A binder at this site has to satisfy oily and charged surfaces at once. Leucines and aromatic rings lie among arginines and acids, so covering a hydrophobic patch can also bury a polar group that then needs a partner. The target is a bacterial tRNA 5-carboxymethoxyuridine methyltransferase, and the binder is a nanobody.

Target sequence: MTPVSGTQGYGENAAALADQYESIAFADVHRDVAHLIPAAPSRIADIGAGSGRDAAALARMGHAVVAVEPTPELRQEGQRRHALPNLEWVDDALPDLALLRRQGRAFDVIMLTAVWMHLDANERRQGMQALAALLAPQGQILMSLRHGPVPPGRRMFDVPAQETIALAADHGLSSHHLSEREDMLDRADVSWSFLGLRRG

Starting nanobody: EVQLLESGGGLVQPGGSLRLSCAASGRSSNFLIMAWFRQAPGKERELVSEIWITGNANYADSVKGRFTISRDNSKNTLYLQMNSLKPEDTAVYYCNAGLVYLDDRFDYWGQGTLVTVSS

Every structure and binding outcome here comes from computation, not experiment. Numbering runs sequentially along each chain, without an antibody scheme. Each mutant is built on the baseline, the best design so far, and compared with it.

## Mutant 1: an acid becomes a ring

After D103F, is the nanobody predicted to bind more or less avidly?

Less avidly, it seems. The binder's D103, in CDR3, only grazes the target's Y21 and A114, yet with phenylalanine there the complex cannot be modelled confidently. Such light contact hardly explains the loss, though the spot may suit a charge better than a large, oily ring.

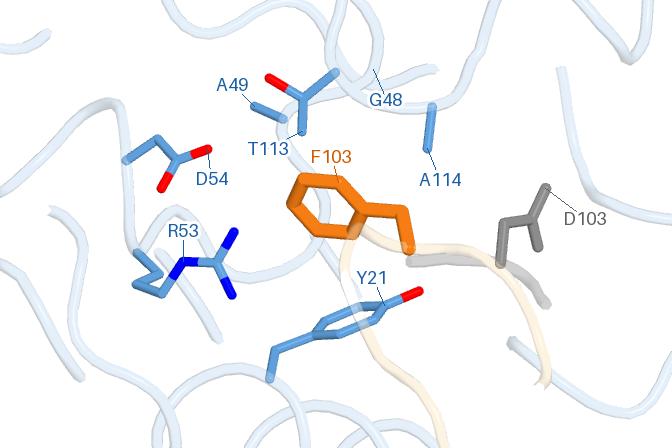
D103F near the target's Y21, R53 and A114, with the old side chain gray, the new one orange and target residues blue. Only one of the repeated predictions is pictured each time, with dashes for its possible hydrogen bonds; the text follows the consensus of the predictions, so the two can differ.

## Mutant 2: all three loops

Would L32S/T54Y/D103S be expected to mature affinity?

No, it erodes predicted affinity, and the binding mode becomes uncertain. In the baseline, CDR1's L32 rests on the target's helical A16, L17 and Q20, while CDR2's T54 hydrogen-bonds to target N13. Serine offers less hydrophobic surface than leucine, and tyrosine moves the hydroxyl much farther out. Either could matter, as could losing the acid at 103.

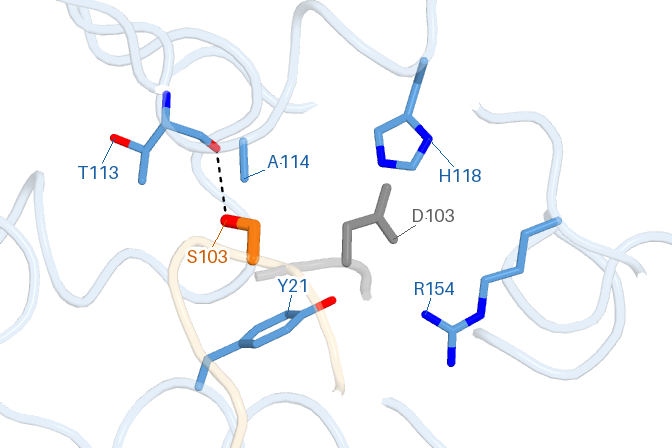
D103S beside the target's Y21, T113 and A114.

## Mutant 3: a valine and two tyrosines

Relative to the baseline, should L32V/R105Y/F106Y raise or lower predicted binding?

Lower it, most likely, with no dependable pose. Valine shortens the binder's reach toward the target helix. In CDR3, R105 had lain against target R154, and F106 against target L185 and R187. The three changes cannot be judged separately.

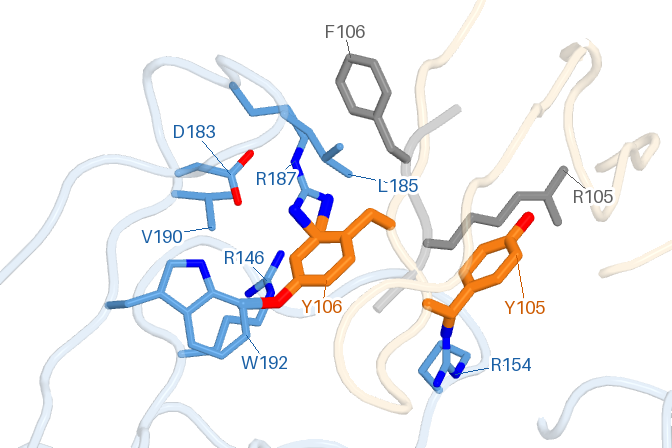
R105Y/F106Y near the target's R154, L185 and R187.

## Mutant 4: rings out, rings in

Does W52Q/T54H/Y101W/R105Q weaken or strengthen predicted binding?

It weakens it, and the nanobody's placement is unresolved. The binder's W52 and T54 both met target N13, one by packing and one by hydrogen bonding, so that contact is disturbed twice. CDR3 also gains bulk at 101, where tyrosine lay on the target's I24, M184 and L185, and loses the arginine beside target R154.

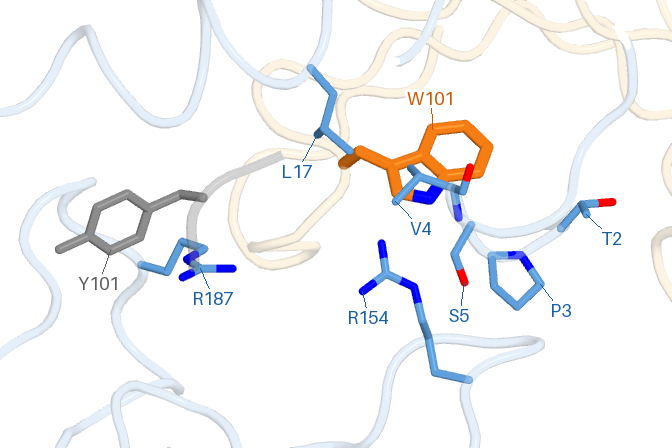
Y101W near the target's P3, V4 and L17, with the mutant laid onto the earlier design's pose.

## Mutant 5: an amide in CDR2

What happens to predicted binding with N58Y?

It improves greatly. The binder's N58 had no lasting contact with the target. Tyrosine lies against the target's helical Q8, G9 and E12 and hydrogen-bonds to E12 and N13. Glycine leaves a helix surface open to a flat ring, and the longer side chain can reach polar partners, which plausibly explains the gain. This mutant becomes the baseline.

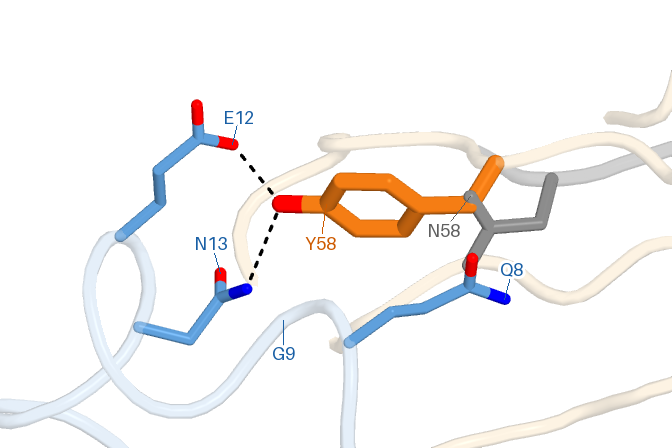
N58Y with the target's Q8, G9, E12 and N13.

## Mutant 6: arginine and branched side chains

Up, down or flat: predicted binding after Y58R/Y101V/L102T?

Far down, without a reliable pose. Arginine might seem a match for target E12, but it removes the binder's ring at 58. Valine and threonine also shrink the CDR3 side chains that covered the target's I24, M184 and L185 (from 101) and V29 and W192 (from 102). The blame cannot be apportioned.

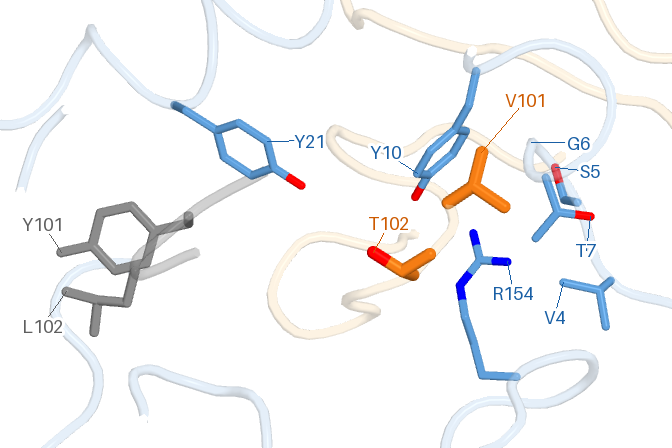
Y101V/L102T near the target's V4, Y10 and Y21, with the mutant laid onto the earlier design's pose.

## Mutant 7: the flanks of CDR3

After L99I/F106M/D107K, does the modelled nanobody bind more or less avidly?

Much less avidly, it seems, and no clear complex emerges. The binder's L99 only brushed the target, while F106 lay on target L185 and R187. The binder's D107 formed a salt bridge with target R154, so lysine turns attraction into possible repulsion. That is a reasonable suspect, though it is not tested alone.

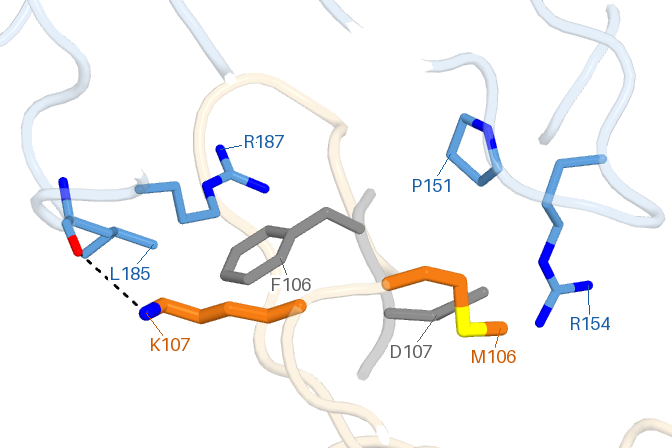
F106M/D107K near the target's R154, L185 and R187.

## Mutant 8: CDR2 and CDR3 together

Would I53S/Y58N/L102E/F106V be expected to mature affinity?

No, predicted affinity falls, and the pose shifts. Returning binder position 58 to asparagine gives up the tyrosine's hold on the target helix, the likeliest cost. The binder's S53 still just skims target A16, and V106 keeps the contacts F106 had. Its E102 stays against target V29 and W192 and adds a salt bridge to target R53, while its D103 loses the bridge it had to that arginine.

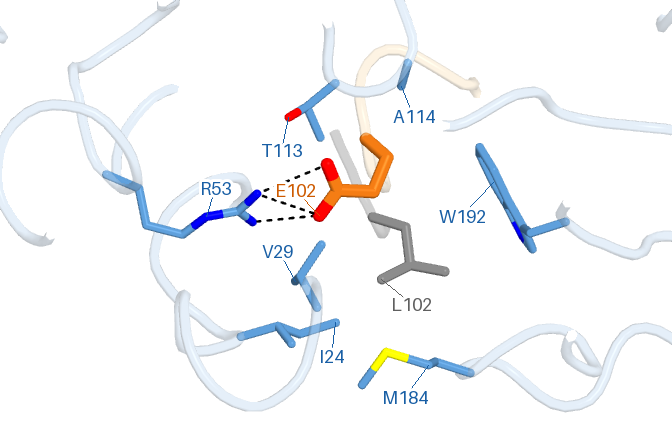
L102E among the target's V29, R53 and W192.

## Mutant 9: lysine in CDR2

Relative to the baseline, should Y58K raise or lower predicted binding?

Lower it sharply, most likely; the pose is no longer trustworthy. Lysine could in principle pair with target E12, but it has no flat face to lay over target Q8 and G9. This single change suggests that a complementary charge cannot replace the tyrosine's shape and hydrogen bonding.

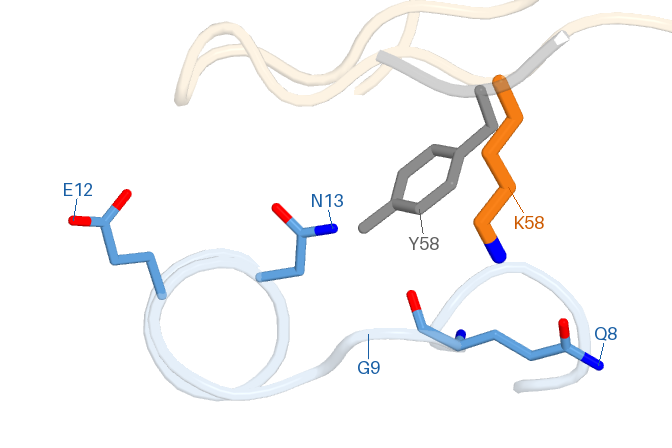
Y58K beside the target's Q8, G9, E12 and N13.

## Mutant 10: two patches at once

Does W52H/N56Y/L102M/D104N weaken or strengthen predicted binding?

It weakens it greatly, leaving the binding mode in doubt. The binder's W52 covered the target's G6, G9, Y10 and N13, a broad area for histidine to fill, and its N56 hydrogen-bonded to target N13. In CDR3, methionine replaces the leucine against target V29 and W192, and D104N removes the charge that paired with target R146. Either patch could account for the loss.

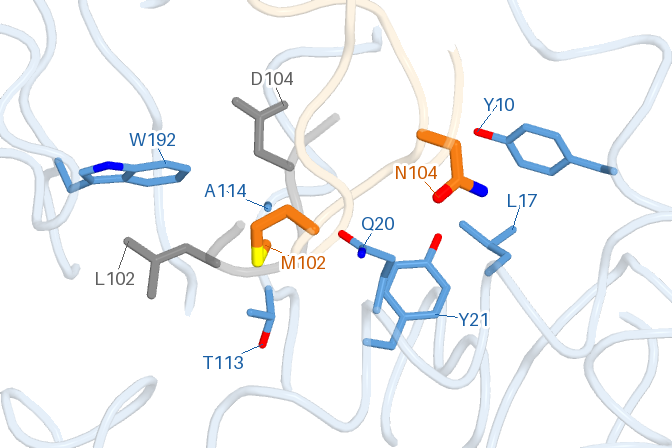
L102M/D104N near the target's Y21, A114 and W192, with the mutant laid onto the earlier design's pose.

## Mutant 11: mostly CDR2

What happens to predicted binding with E50H/W52T/N56T/D107E?

It gets much weaker, and the nanobody finds no convincing position. The binder's E50 had hydrogen-bonded to the backbone of target G6, next to the contacts of binder W52 and N56. Losing all three, especially the broad tryptophan, may loosen this whole edge. D107E keeps the charge that met target R154 but lengthens its tether.

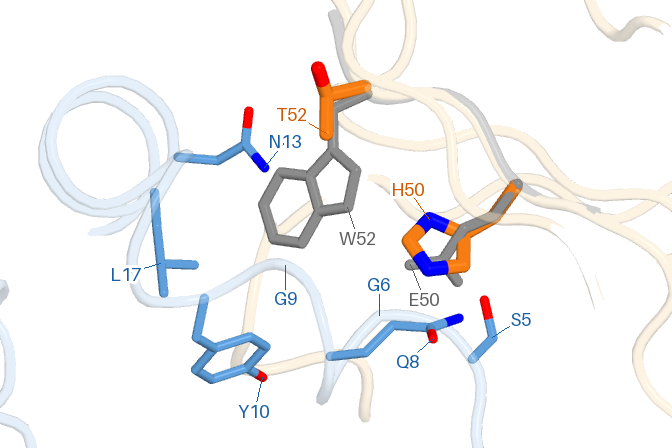
E50H/W52T near the target's G6, G9 and N13, with the mutant laid onto the earlier design's pose.

## Mutant 12: charge in CDR3

Up, down or flat: predicted binding after L102Y/D103N/D107K?

Steeply down, with an uncertain pose. The binder's D103 paired with target R53, despite lying near the like-charged target D54, and its D107 paired with target R154. One acid is now neutral and the other reversed, while a larger ring replaces leucine at 102. The lost charge pairing is a plausible cause, but crowding could contribute.

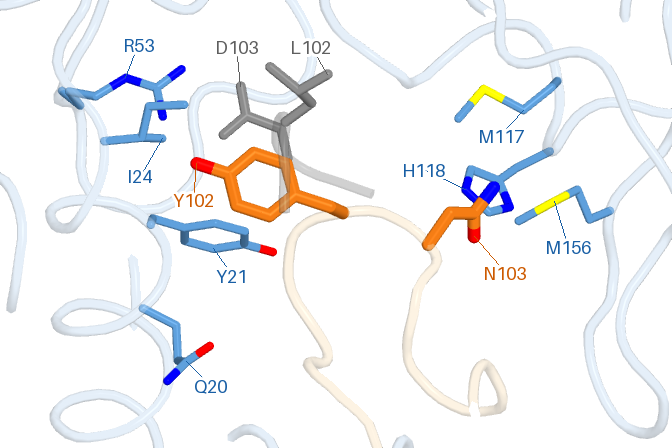
L102Y/D103N near the target's Y21, I24 and R53, with the mutant laid onto the earlier design's pose.

## Mutant 13: redistributing polarity

After L32K/T54I/Y101D/Y108F, does the modelled nanobody bind more or less avidly?

Far less avidly, it seems, and its orientation is unsettled. Charges replace the binder's L32, which faced target A16 and L17, and Y101, which faced target I24, M184 and L185. Burying a charge against such surfaces is usually costly. Isoleucine at 54 also lacks threonine's hydroxyl for target N13, whereas binder Y108 had little contact to lose.

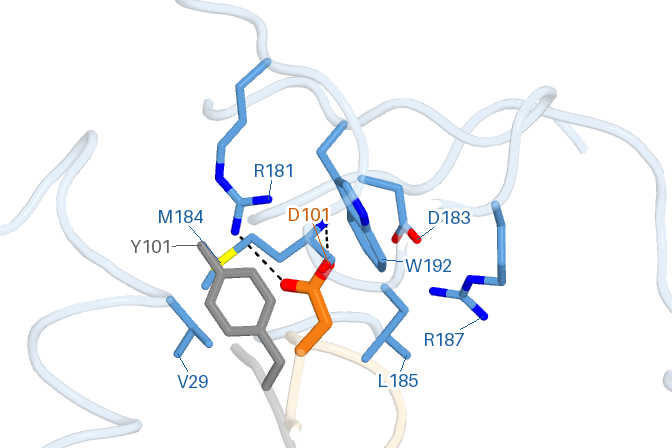
Y101D near the target's D183, M184 and L185.

## Mutant 14: along CDR3

Would L99R/V100I/L102E/R105W be expected to mature affinity?

Yes, predicted affinity rises. The binder's I100 keeps valine's contacts with target Q20 and Y21, including a backbone hydrogen bond to Q20, and now reaches target L17. Its E102 again bridges to target R53 as D103 lets go. W105 gives up arginine's hydrogen bonds to target S5, but removes a positive charge beside target R154, packs there, and both touches and hydrogen-bonds to target Y10. Binder R99 remains peripheral.

Fuller packing and better charge matching probably help, though no change can claim the credit alone. All four enter the baseline.

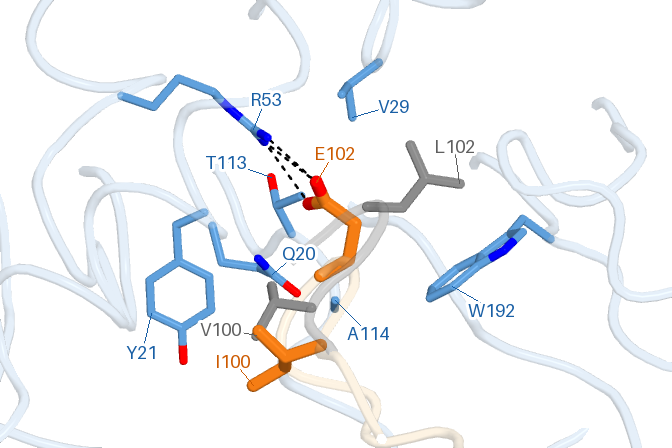
V100I/L102E among the target's Q20, Y21, R53 and W192.

## Mutant 15: smaller side chains

Relative to the baseline, should I53N/Y101G/F106V raise or lower predicted binding?

Raise it, most likely. The binder's G101 loses nearly all of tyrosine's packing on the target's I24, M184, L185 and W192. Its V106 keeps target R187 but leaves L185, and its N53 still only grazes target A16.

These local contacts do not explain a gain. The pose shifts, however, and binder E102 finds target R181, E50 hydrogen-bonds to target S5, and L32 regains its contact with target Q20. A less bulky, more flexible CDR3 may allow this reseating. All three changes are carried forward.

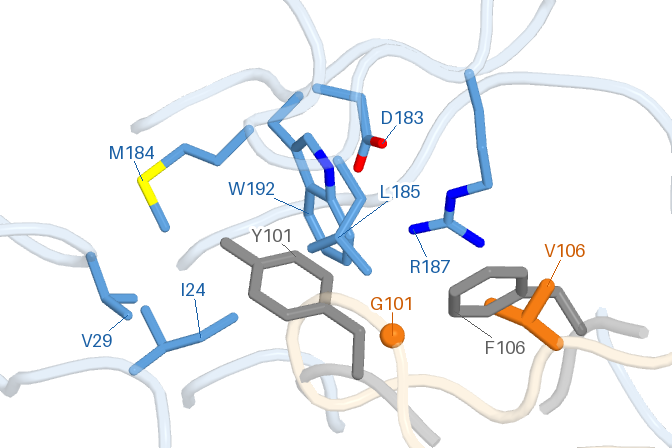
Y101G/F106V near the target's I24, M184, L185 and R187.

## Mutant 16: amide to hydroxyl

Does N56S weaken or strengthen predicted binding?

It weakens it. The binder's S56 still hydrogen-bonds to target N13, and elsewhere binder W52 picks up target Y10 and binder D107 bridges to target R154. The contacts do not account for this result.

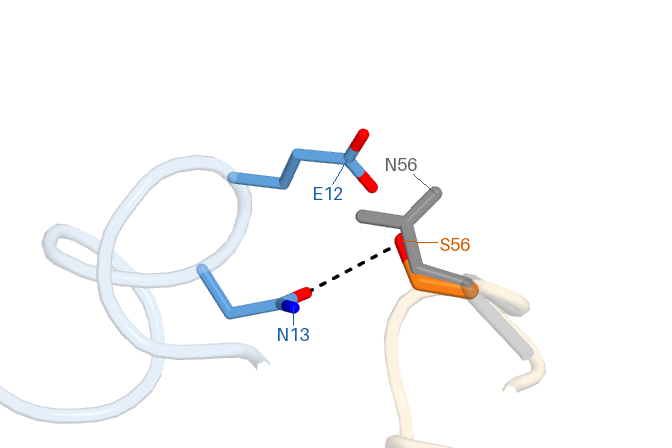
N56S beside the target's E12 and N13.

## Mutant 17: serines in two loops

What happens to predicted binding with N56S/A57I/G98S?

It gets weaker. The binder's S56 hydrogen-bonds to target E12 as well as N13, S98 adds a bond to target S5, and I57, like alanine, makes no steady contact. But the pose moves, and binder Y58 loses target G9 and its hydrogen bonds to E12 and N13. The new bonds may be a poor trade, although N56S already costs predicted binding by itself.

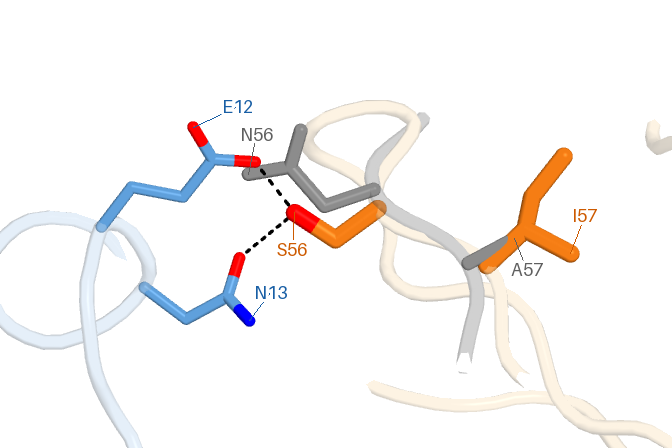
N56S/A57I near the target's E12 and N13.

## Mutant 18: across the interface

Up, down or flat: predicted binding after R27T/Y58F/I100Q/D104P?

Well down, with no credible pose. The binder loses the side chains that formed salt bridges from R27 to target D186 and from D104 to target R146 and R187. Phenylalanine keeps the ring at 58 but lacks the hydroxyl, and glutamine puts a polar group against target L17 and Y21. With so much changed, the hydroxyl's own worth remains unknown.

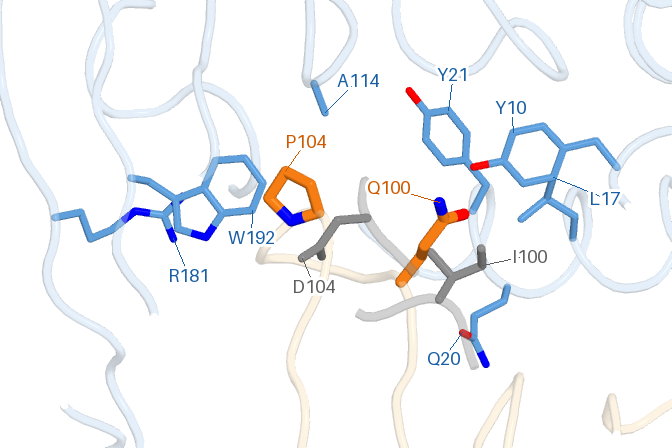
I100Q/D104P near the target's L17, Y21 and W192.

## What this target wants

The best design is mutant 15, which carries I53N/N58Y/L99R/V100I/Y101G/L102E/R105W/F106V. It is predicted to bind far better than the starting nanobody, with a confidently modelled interface.

Its sequence: EVQLLESGGGLVQPGGSLRLSCAASGRSSNFLIMAWFRQAPGKERELVSEIWNTGNAYYADSVKGRFTISRDNSKNTLYLQMNSLKPEDTAVYYCNAGRIGEDDWVDYWGQGTLVTVSS

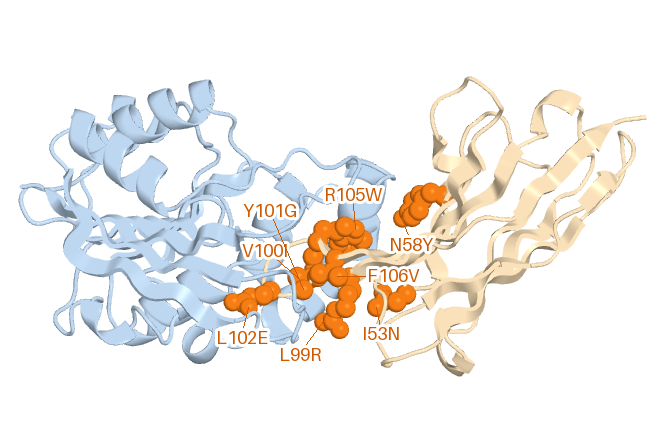
The whole final complex, with the target pale blue, the binder pale orange and side chains that differ from the start as orange spheres.

Against the target's N-terminal helix, the predictions favor flat rings and hydrogen-bonding groups from CDR2. The clearest case is binder Y58, lying over target G9 and bonding to E12 and N13. Binder W52 packs alongside, and T54 and N56 also bond to target N13. Farther along, the hydrophobic binder residues L32 and I100 cover target L17 and Q20.

At the target's arginines, the predictions favor an acidic CDR3, with E102 meeting R181, D103 meeting R53, and D104 meeting R146 and R187. Binder W105 lies against target R154, and in CDR1, R27 pairs with target D186. Large rings at binder positions 101 and 106 appear dispensable in this setting.

The single changes argue against lysine or asparagine at 58, serine at 56 and phenylalanine at 103. Less certainly, because they come only in combination, the predictions disfavor shrinking W52, making positions 32 or 100 polar, and neutralizing or reversing the CDR3 acids.